Minibinder design against EIICBA-Glc 2

The starting design is a helical minibinder of 64 residues that rests three of its helices against EIICBA-Glc 2 from Bacillaceae. All structures here are modeled, and the effects on binding are estimates that have not been tested experimentally.

Target sequence, possibly a single domain: MKDTTLGSVFKLPFDGYIVPLEEVPDAVFSSKMMGDGFAIEPTNNTLISPINGEVVSTFPTKHAIGLKTGQGLELLIHVGVETVNLNGKGFTCLIKEGEKVTQGTPLLKIDLNYIKENAKSLVTPIIFTNLSEHNQIQLLKTGYNEQGITNIIELVSKKQ

Starting binder: MRRRRRRREVRALMYADAERSPAALLAFLRRKGARSPIEQIRFLDSNEDLTVEDYEEFRAALAA

Modelled complex:
């Protein structure tokens, strides 16, 4: 049986400052009503895939990408806060729905300065949207970290 | 446009109210047919799908 622990296989998809999900300035994300995860304030212009899997959702305004692993775990990467209001400006989507991706595949190019100047926040929630109610995401690192590193998060049981 | 501005104001009001009652927001989204979190976020991120009538319905449910 292959080792499938989330910590060893999930790669940080941006350079940036990792913060707990509770610190996202948007209650829809910070309350965890849409899922558990973490957030990152990016310092580089390229979002890469953190996992091997498939693109299951793109947004018309290009600010968010939904992915699914081969084992069926789904995640949403939502670049910035209220960035839907940019109407796609500052975003270039490099993939399409149904496309298979590997860790490191470029997903989006973003214009950091444009987003920083025109949106509420650059803080980017990365949430797992189909976790069992008995599971949660443990954040293992905070602060500045480089794109591509592992051991950022782990999937753990809420009790015991 | 005045209609577009009102829709943006509606979203801001709903987000503020969601801080006080996430459960009410989720119930509203499910009634609109957004069943998965990705569908729910896509609905909230769509300026064209939120109406003043939607907000009035949501706010009435909050008050109950």
């Amino acid at each position: 049986m292959k080792d499938t622990t989330l910590g060893s296989v999930f790669k940080l998809p941006f350079d940036g400052y990792i913060v707990p999900l509770e610190e996202v300035p948007d209650a829809v994300f910070s309350s965890k009503m849409m899922g558990d995860g973490f957030a990152i304030e990016p310092t580089n212009n390229t979002l890469i895939s953190p996992i091997n899997g498939e693109v299951v959702s793109t947004f018309p305004t290009k600010h968010a990408i939904g992915l699914k692993t081969g084992q069926g775990l789904e995640l949403l990467i939502h670049v910035g806060v209220e960035t839907v209001n940019l109407n796609g400006k500052g975003f270039t989507c490099l993939i399409k729905e149904g496309e298979k991706v590997t860790q490191g595949t470029p997903l989006l190019k973003i214009d950091l300065n444009y987003i920083k100047e025109n949106a509420k926040s650059l803080v980017t929630p990365i949430i797992f949207t189909n976790l069992s109610e008995h599971n949660q995401i443990q954040l293992l690192k905070t602060g500045y970290n480089e794109q591509g590193i592992t051991n950022i998060i782990e999937l753990v049981s809420k009790k015991q | 446009m005045r209609r577009r501005r009102r829709r943006r104001e509606v979203r801001a009001l709903m987000y503020a109210d969601a801080e006080r009652s996430p459960a009410a927001l989720l119930a509203f989204l499910r009634r609109k047919g957004a069943r998965s979190p990705i569908e729910q976020i896509r609905f909230l991120d769509s300026n064209e799908d939120l109406t003043v009538e939607d907000y009035e319905e949501f706010r009435a449910a909050l008050a109950a």

Helix 3 makes most of the contacts. Binder I41 sits among target F29, M34, F59 and L76, while binder R42 and D45 form hydrogen bonds nearby. Helix 2 covers target M33, and helix 1 runs past target D26, A27, V28 and N85. Below, residues belong to the binder unless marked as the target's.

Candidate 1. The D45H variant shows poorer predicted binding than the starting design. In helix 3, D45 hydrogen-bonds to target H63 and H78, whereas histidine bonds only to the first and rests against the second. I41 also loses target L76, and R42 its bond to target S57. A compact carboxylate probably suits the paired histidines better, and D45 stays.

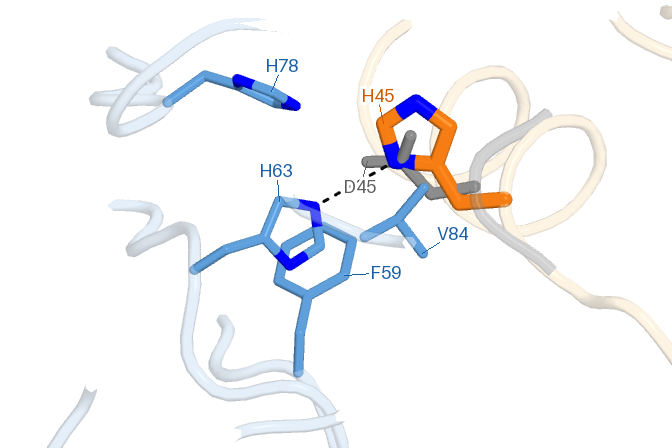
D45H near target H63, H78 and V84, with the old side chain gray, the new one orange and target residues blue. The close-ups each come from a single predicted structure, whose polar contacts are dashed; a bond that most other predictions lack is treated as absent in the text.

Candidate 2. Introducing Y15R and R42P greatly lowers predicted affinity, and the binder cannot be placed reliably. Y15 in helix 1 originally touches target D26 and V28, while R42 engages target S57, T58, F59 and E97. Proline cannot supply arginine's polar contacts and may distort helix 3, though this pair does not isolate its effect. Neither substitution is kept.

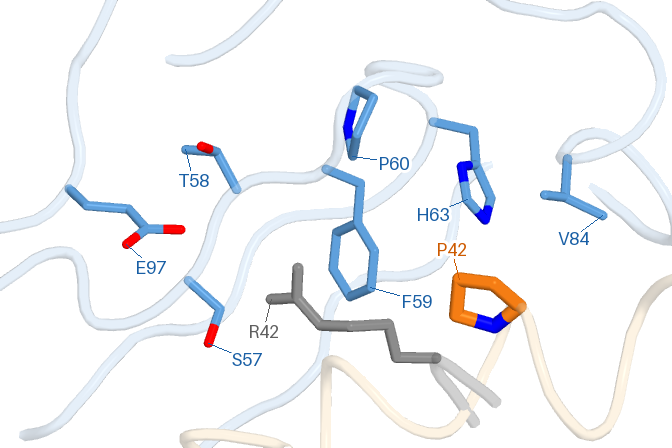
R42P near target S57, T58, F59 and E97.

Candidate 3. The modeled grip of the E19F variant on the target loosens sharply. E19 in helix 1 lies against target A27, and phenylalanine there leaves no dependable binding arrangement. A rigid aromatic ring may be too bulky for this spot. The starting design remains the running best.

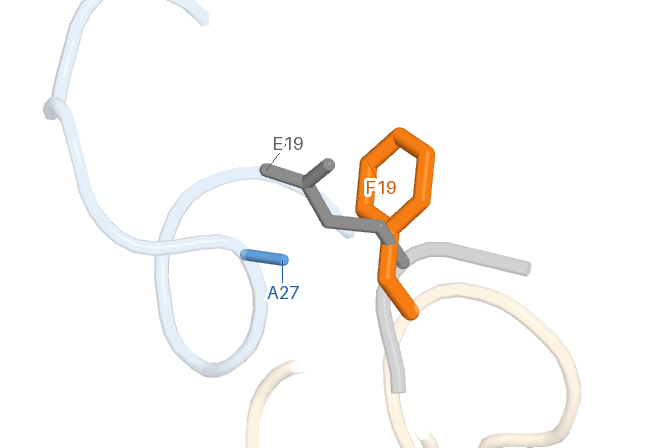
E19F beside target A27.

Candidate 4. The P37Y variant's engagement with the target is predicted to fade severely. P37, early in helix 3, fits against target M34 and T129, but the variant's position is uncertain. Tyrosine plausibly crowds a site suited to something smaller, and P37 stays.

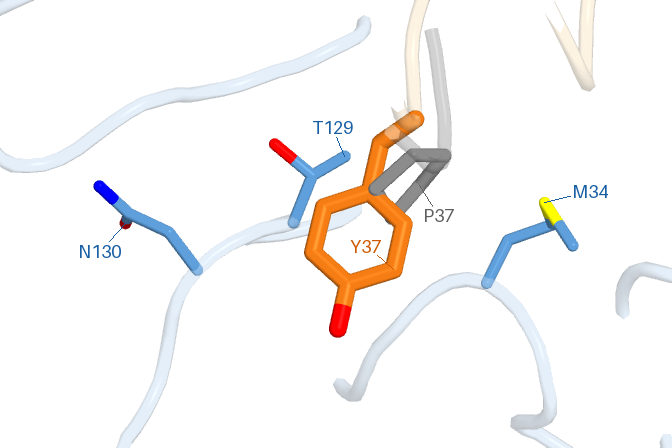
P37Y near target M34, T129 and N130.

Candidate 5. Together, Y15R, I41Q and R42K push predicted binding upward. R15 keeps the contact with target V28 and adds a salt bridge to target D26, which tyrosine cannot make. Q41 exchanges target M34 for H78, bringing a polar amide beside a histidine. K42 preserves the arginine's contacts, and R11 now touches target V84. Better polar matching may explain the gain, but no single substitution can take the credit. All three enter the running best.

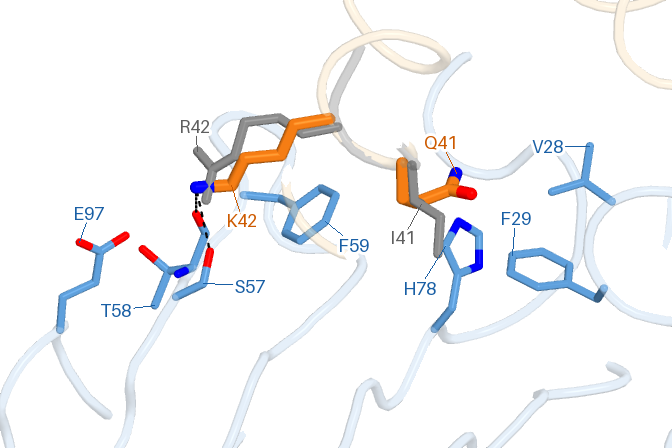
I41Q and R42K among target F29, S57, F59, H78 and E97.

Candidate 6. The variant with R4Q and K42F shows much poorer predicted binding and has no trustworthy placement. R4 in helix 1 has no lasting target contact, whereas K42 hydrogen-bonds to target S57 and the T58 backbone and pairs with target E97. Phenylalanine can do none of this, making it the likelier cause. Both substitutions are dropped.

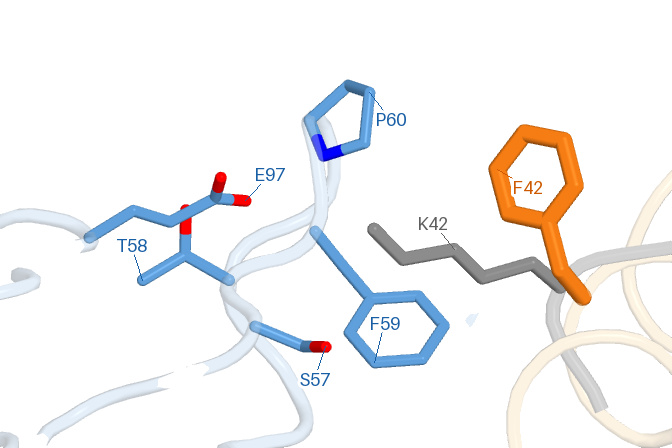
K42F near target S57, T58, F59 and E97.

Candidate 7. Introducing E19L leaves predicted affinity about the same. Leucine settles against target A27, which glutamate only grazes in the running best, and D45 picks up target F59. The added contact brings no evident benefit, so E19 stays.

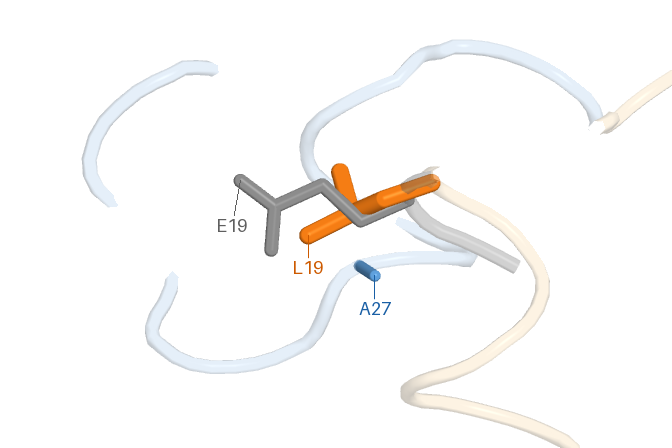
E19L beside target A27.

Candidate 8. The computed grip of the L26K variant tightens. Like leucine, this helix 2 lysine lies against target M33, but it also hydrogen-bonds to that residue's backbone. Its hydrocarbon stem and polar tip appear to serve both roles. Elsewhere, A18 gains target A27 and V28, while Q40 loses target M34. L26K joins the running best.

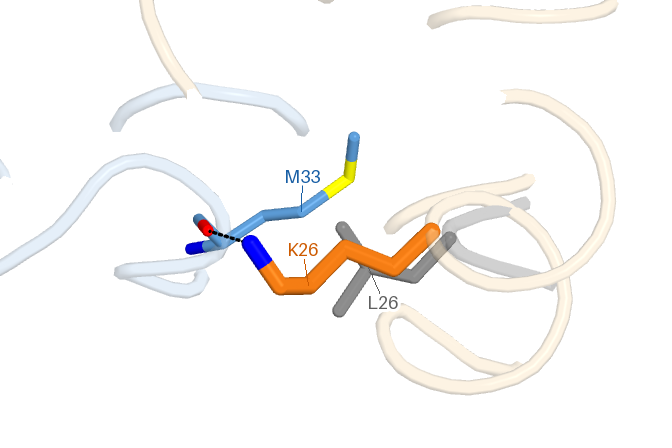
L26K beside target M33.

Candidate 9. With P37Q and K42L, predicted engagement fades. Q37 touches target M34 and T129 as proline does, and D45 gains target F59. L42 keeps target F59 but gives up both hydrogen bonds and the salt bridge, which is the more plausible source of the decline. Neither substitution is carried forward.

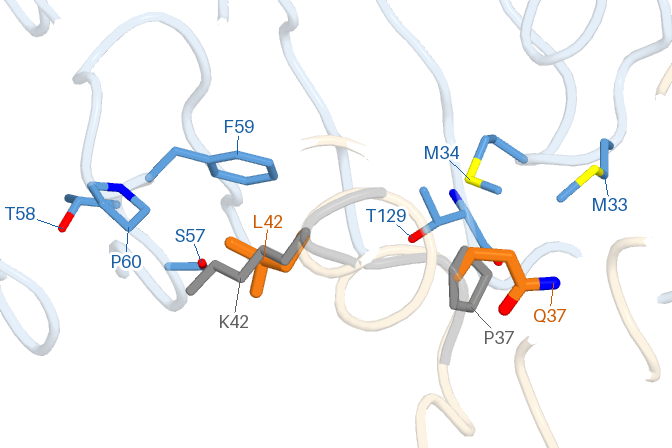
K42L and P37Q near target M34, S57, F59 and T129.

Candidate 10. Basically, D17E and R59Q push predicted binding upward. These positions, in helices 1 and 4, make no persistent target contact before or after. Loop residue N47 gains a hydrogen bond to target N87, but the contacts do not explain how the substitutions bring this about. Both pass into the running best.

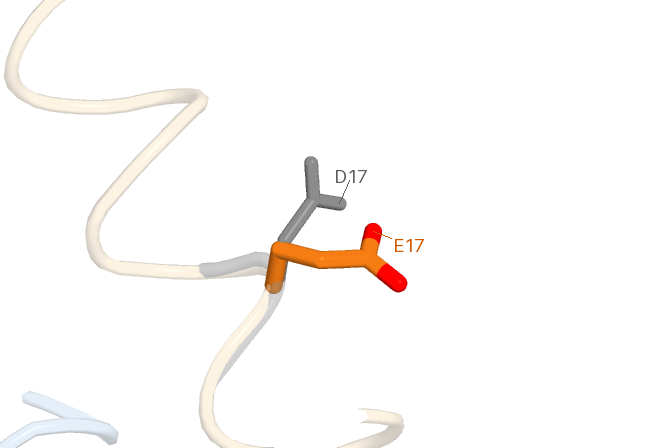
D17E, with no target residue close enough to be drawn.

Candidate 11. The variant with K42R and N47D shows far poorer predicted binding. R42 reproduces the lysine's contacts, while D47 loses the hydrogen bond to target N87. That points to N47D, perhaps because aspartate lacks the amide's hydrogen-bond donor and adds a negative charge. The running best stands.

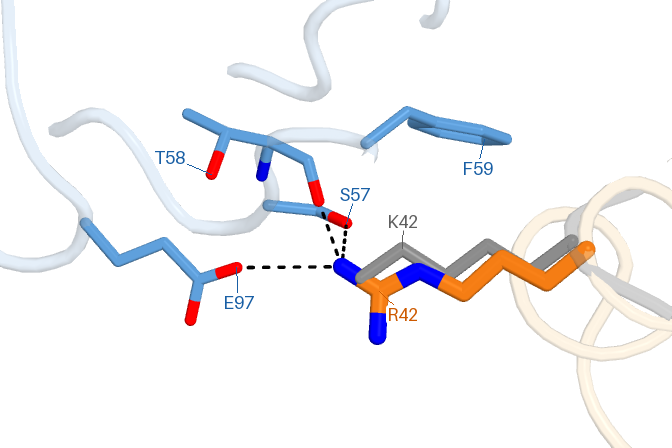
K42R near target S57, T58, F59 and E97.

Candidate 12. Introducing K42R alone keeps predicted affinity roughly level. Either long, positive side chain reaches target S57, T58, F59 and E97. This supports attributing the previous candidate's decline to N47D. K42 is retained.

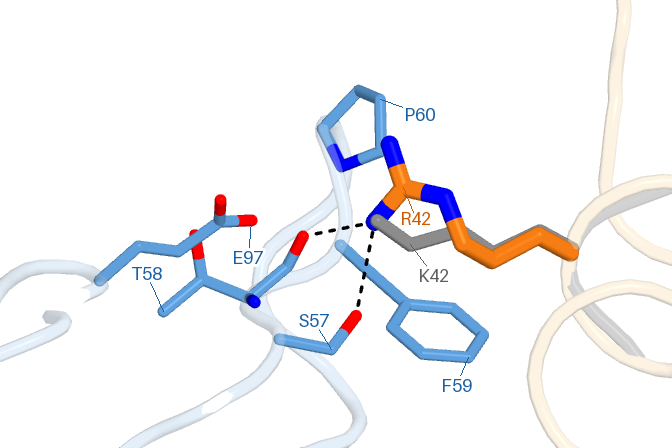
K42R alongside target S57, T58, F59, P60 and E97.

Candidate 13. With R15I, E19Q and K26R, the modeled grip loosens greatly. I15 keeps target V28 but forfeits the salt bridge to target D26. Q19 rests on target A27, and R26 bonds to the target M33 backbone without lysine's packing. R8 also loses target N85, and R11 loses target V84 and N85, suggesting that helix 1 is less well anchored. The individual effects cannot be separated, and all three are discarded.

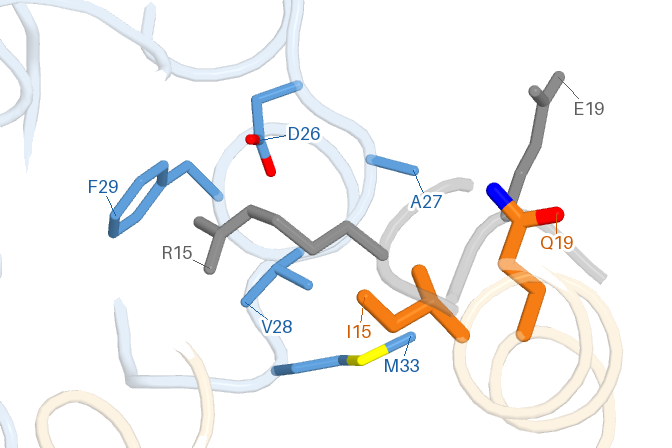
R15I and E19Q near target D26, A27 and V28.

Candidate 14. With P22K, L29A and L44I, predicted engagement falls away steeply, and no reliable complex emerges. In the running best, P22 in helix 2 presses on target M33, L29 just brushes it, and L44 in helix 3 meets target V28. Reshaping these nonpolar contacts together may spoil the fit, though the cause is unresolved. None is kept.

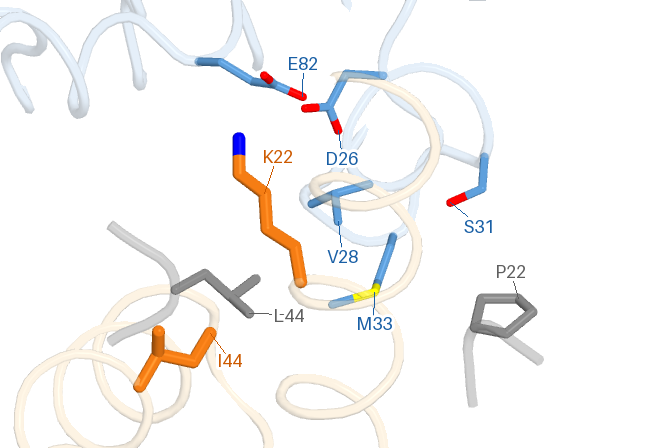
P22K and L44I near target V28, S31 and M33, with the variant laid onto the earlier design's pose.

Candidate 15. The reversions R15Y and Q59R push predicted binding far downward. Y15 touches target D26 and V28 without a salt bridge, and position 59 still has no lasting contact. E19 gains target A27, but A18 loses target A27 and V28, and Q41 loses a hydrogen bond it makes to target H78 in the running best. The missing charge pair is a plausible cause, although Q59R may contribute. R15 and Q59 stay.

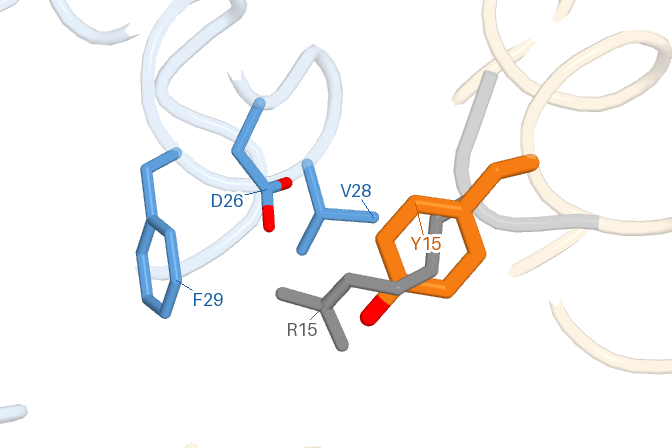
R15Y near target D26, V28 and F29.

Candidate 16. The R15K variant shows poorer predicted binding. Lysine preserves the salt bridge to target D26 and the contact with target V28. E19 gains target A27 and P22 gains target S31, yet Q41 again loses its bond to target H78. Charge alone seems insufficient, and arginine's longer reach may seat the binder better. R15 is retained.

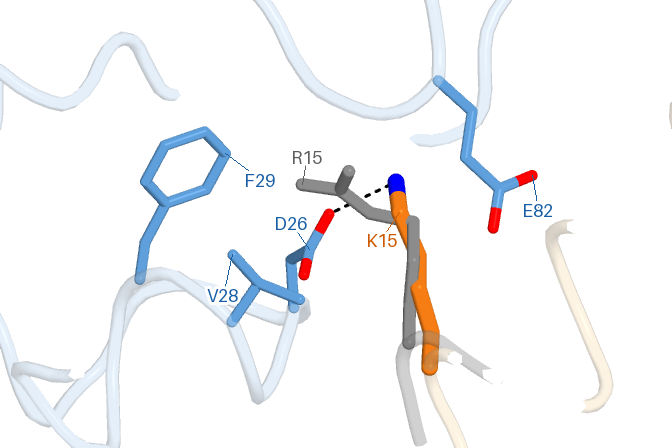
R15K near target D26, V28, F29 and E82.

Candidate 17. Introducing A18W strongly lowers predicted affinity. A18 in helix 1 fits against target A27 and V28, while tryptophan touches only the latter. R15 gains a salt bridge to target E82, and E19 and P22 gain target A27 and S31. However, R8, R11 and R15 lose their packing against target N85, V84 and V28, respectively. The large ring probably displaces the helix, and A18 stays.

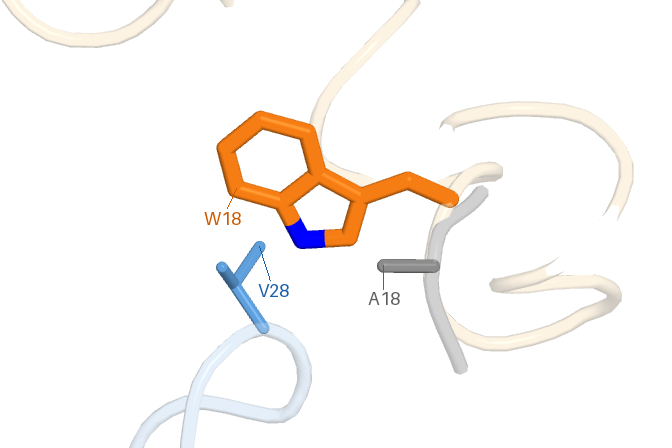
A18W beside target V28, with the old binder laid onto the new pose.

The best design overall is candidate 10, which carries Y15R, D17E, L26K, I41Q, R42K and R59Q. It is predicted to bind far better than the starting design, and its interface is modeled with confidence.

Final binder: MRRRRRRREVRALMRAEAERSPAALKAFLRRKGARSPIEQQKFLDSNEDLTVEDYEEFQAALAA

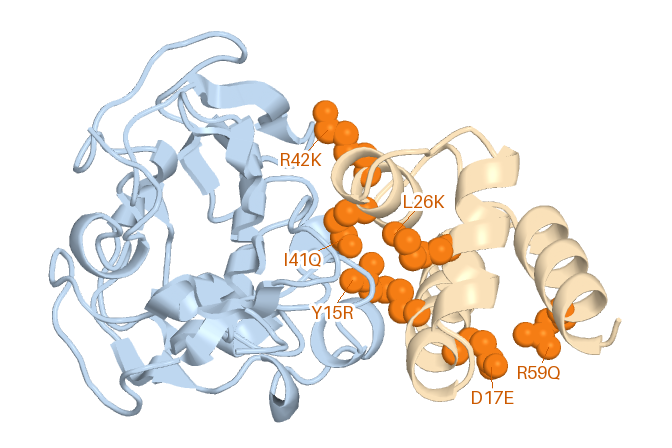
The whole final complex, with the target pale blue, the binder pale orange and side chains that differ from the start as orange spheres.

Against this target, the predictions favor side chains that combine packing with a polar bond. On helix 3, that means aspartate at 45 for target H63 and H78, and lysine or arginine at 42 for target S57, T58, F59 and E97. Glutamine at 41 fits beside target H78, though its benefit is never isolated. Elsewhere they favor arginine at 15 for target D26, lysine at 26 for target M33 and asparagine at 47 for target N87, with R8 and R11 holding target N85.

The models also favor keeping A18 and P37 compact and preserving the nonpolar contacts of P22, L25 and L44. They argue against aromatic bulk at 18, 19 or 37, histidine at 45 and even the conservative lysine at 15. Evidence from combined substitutions also weighs against aspartate at 47, and against proline or hydrophobic residues at 42.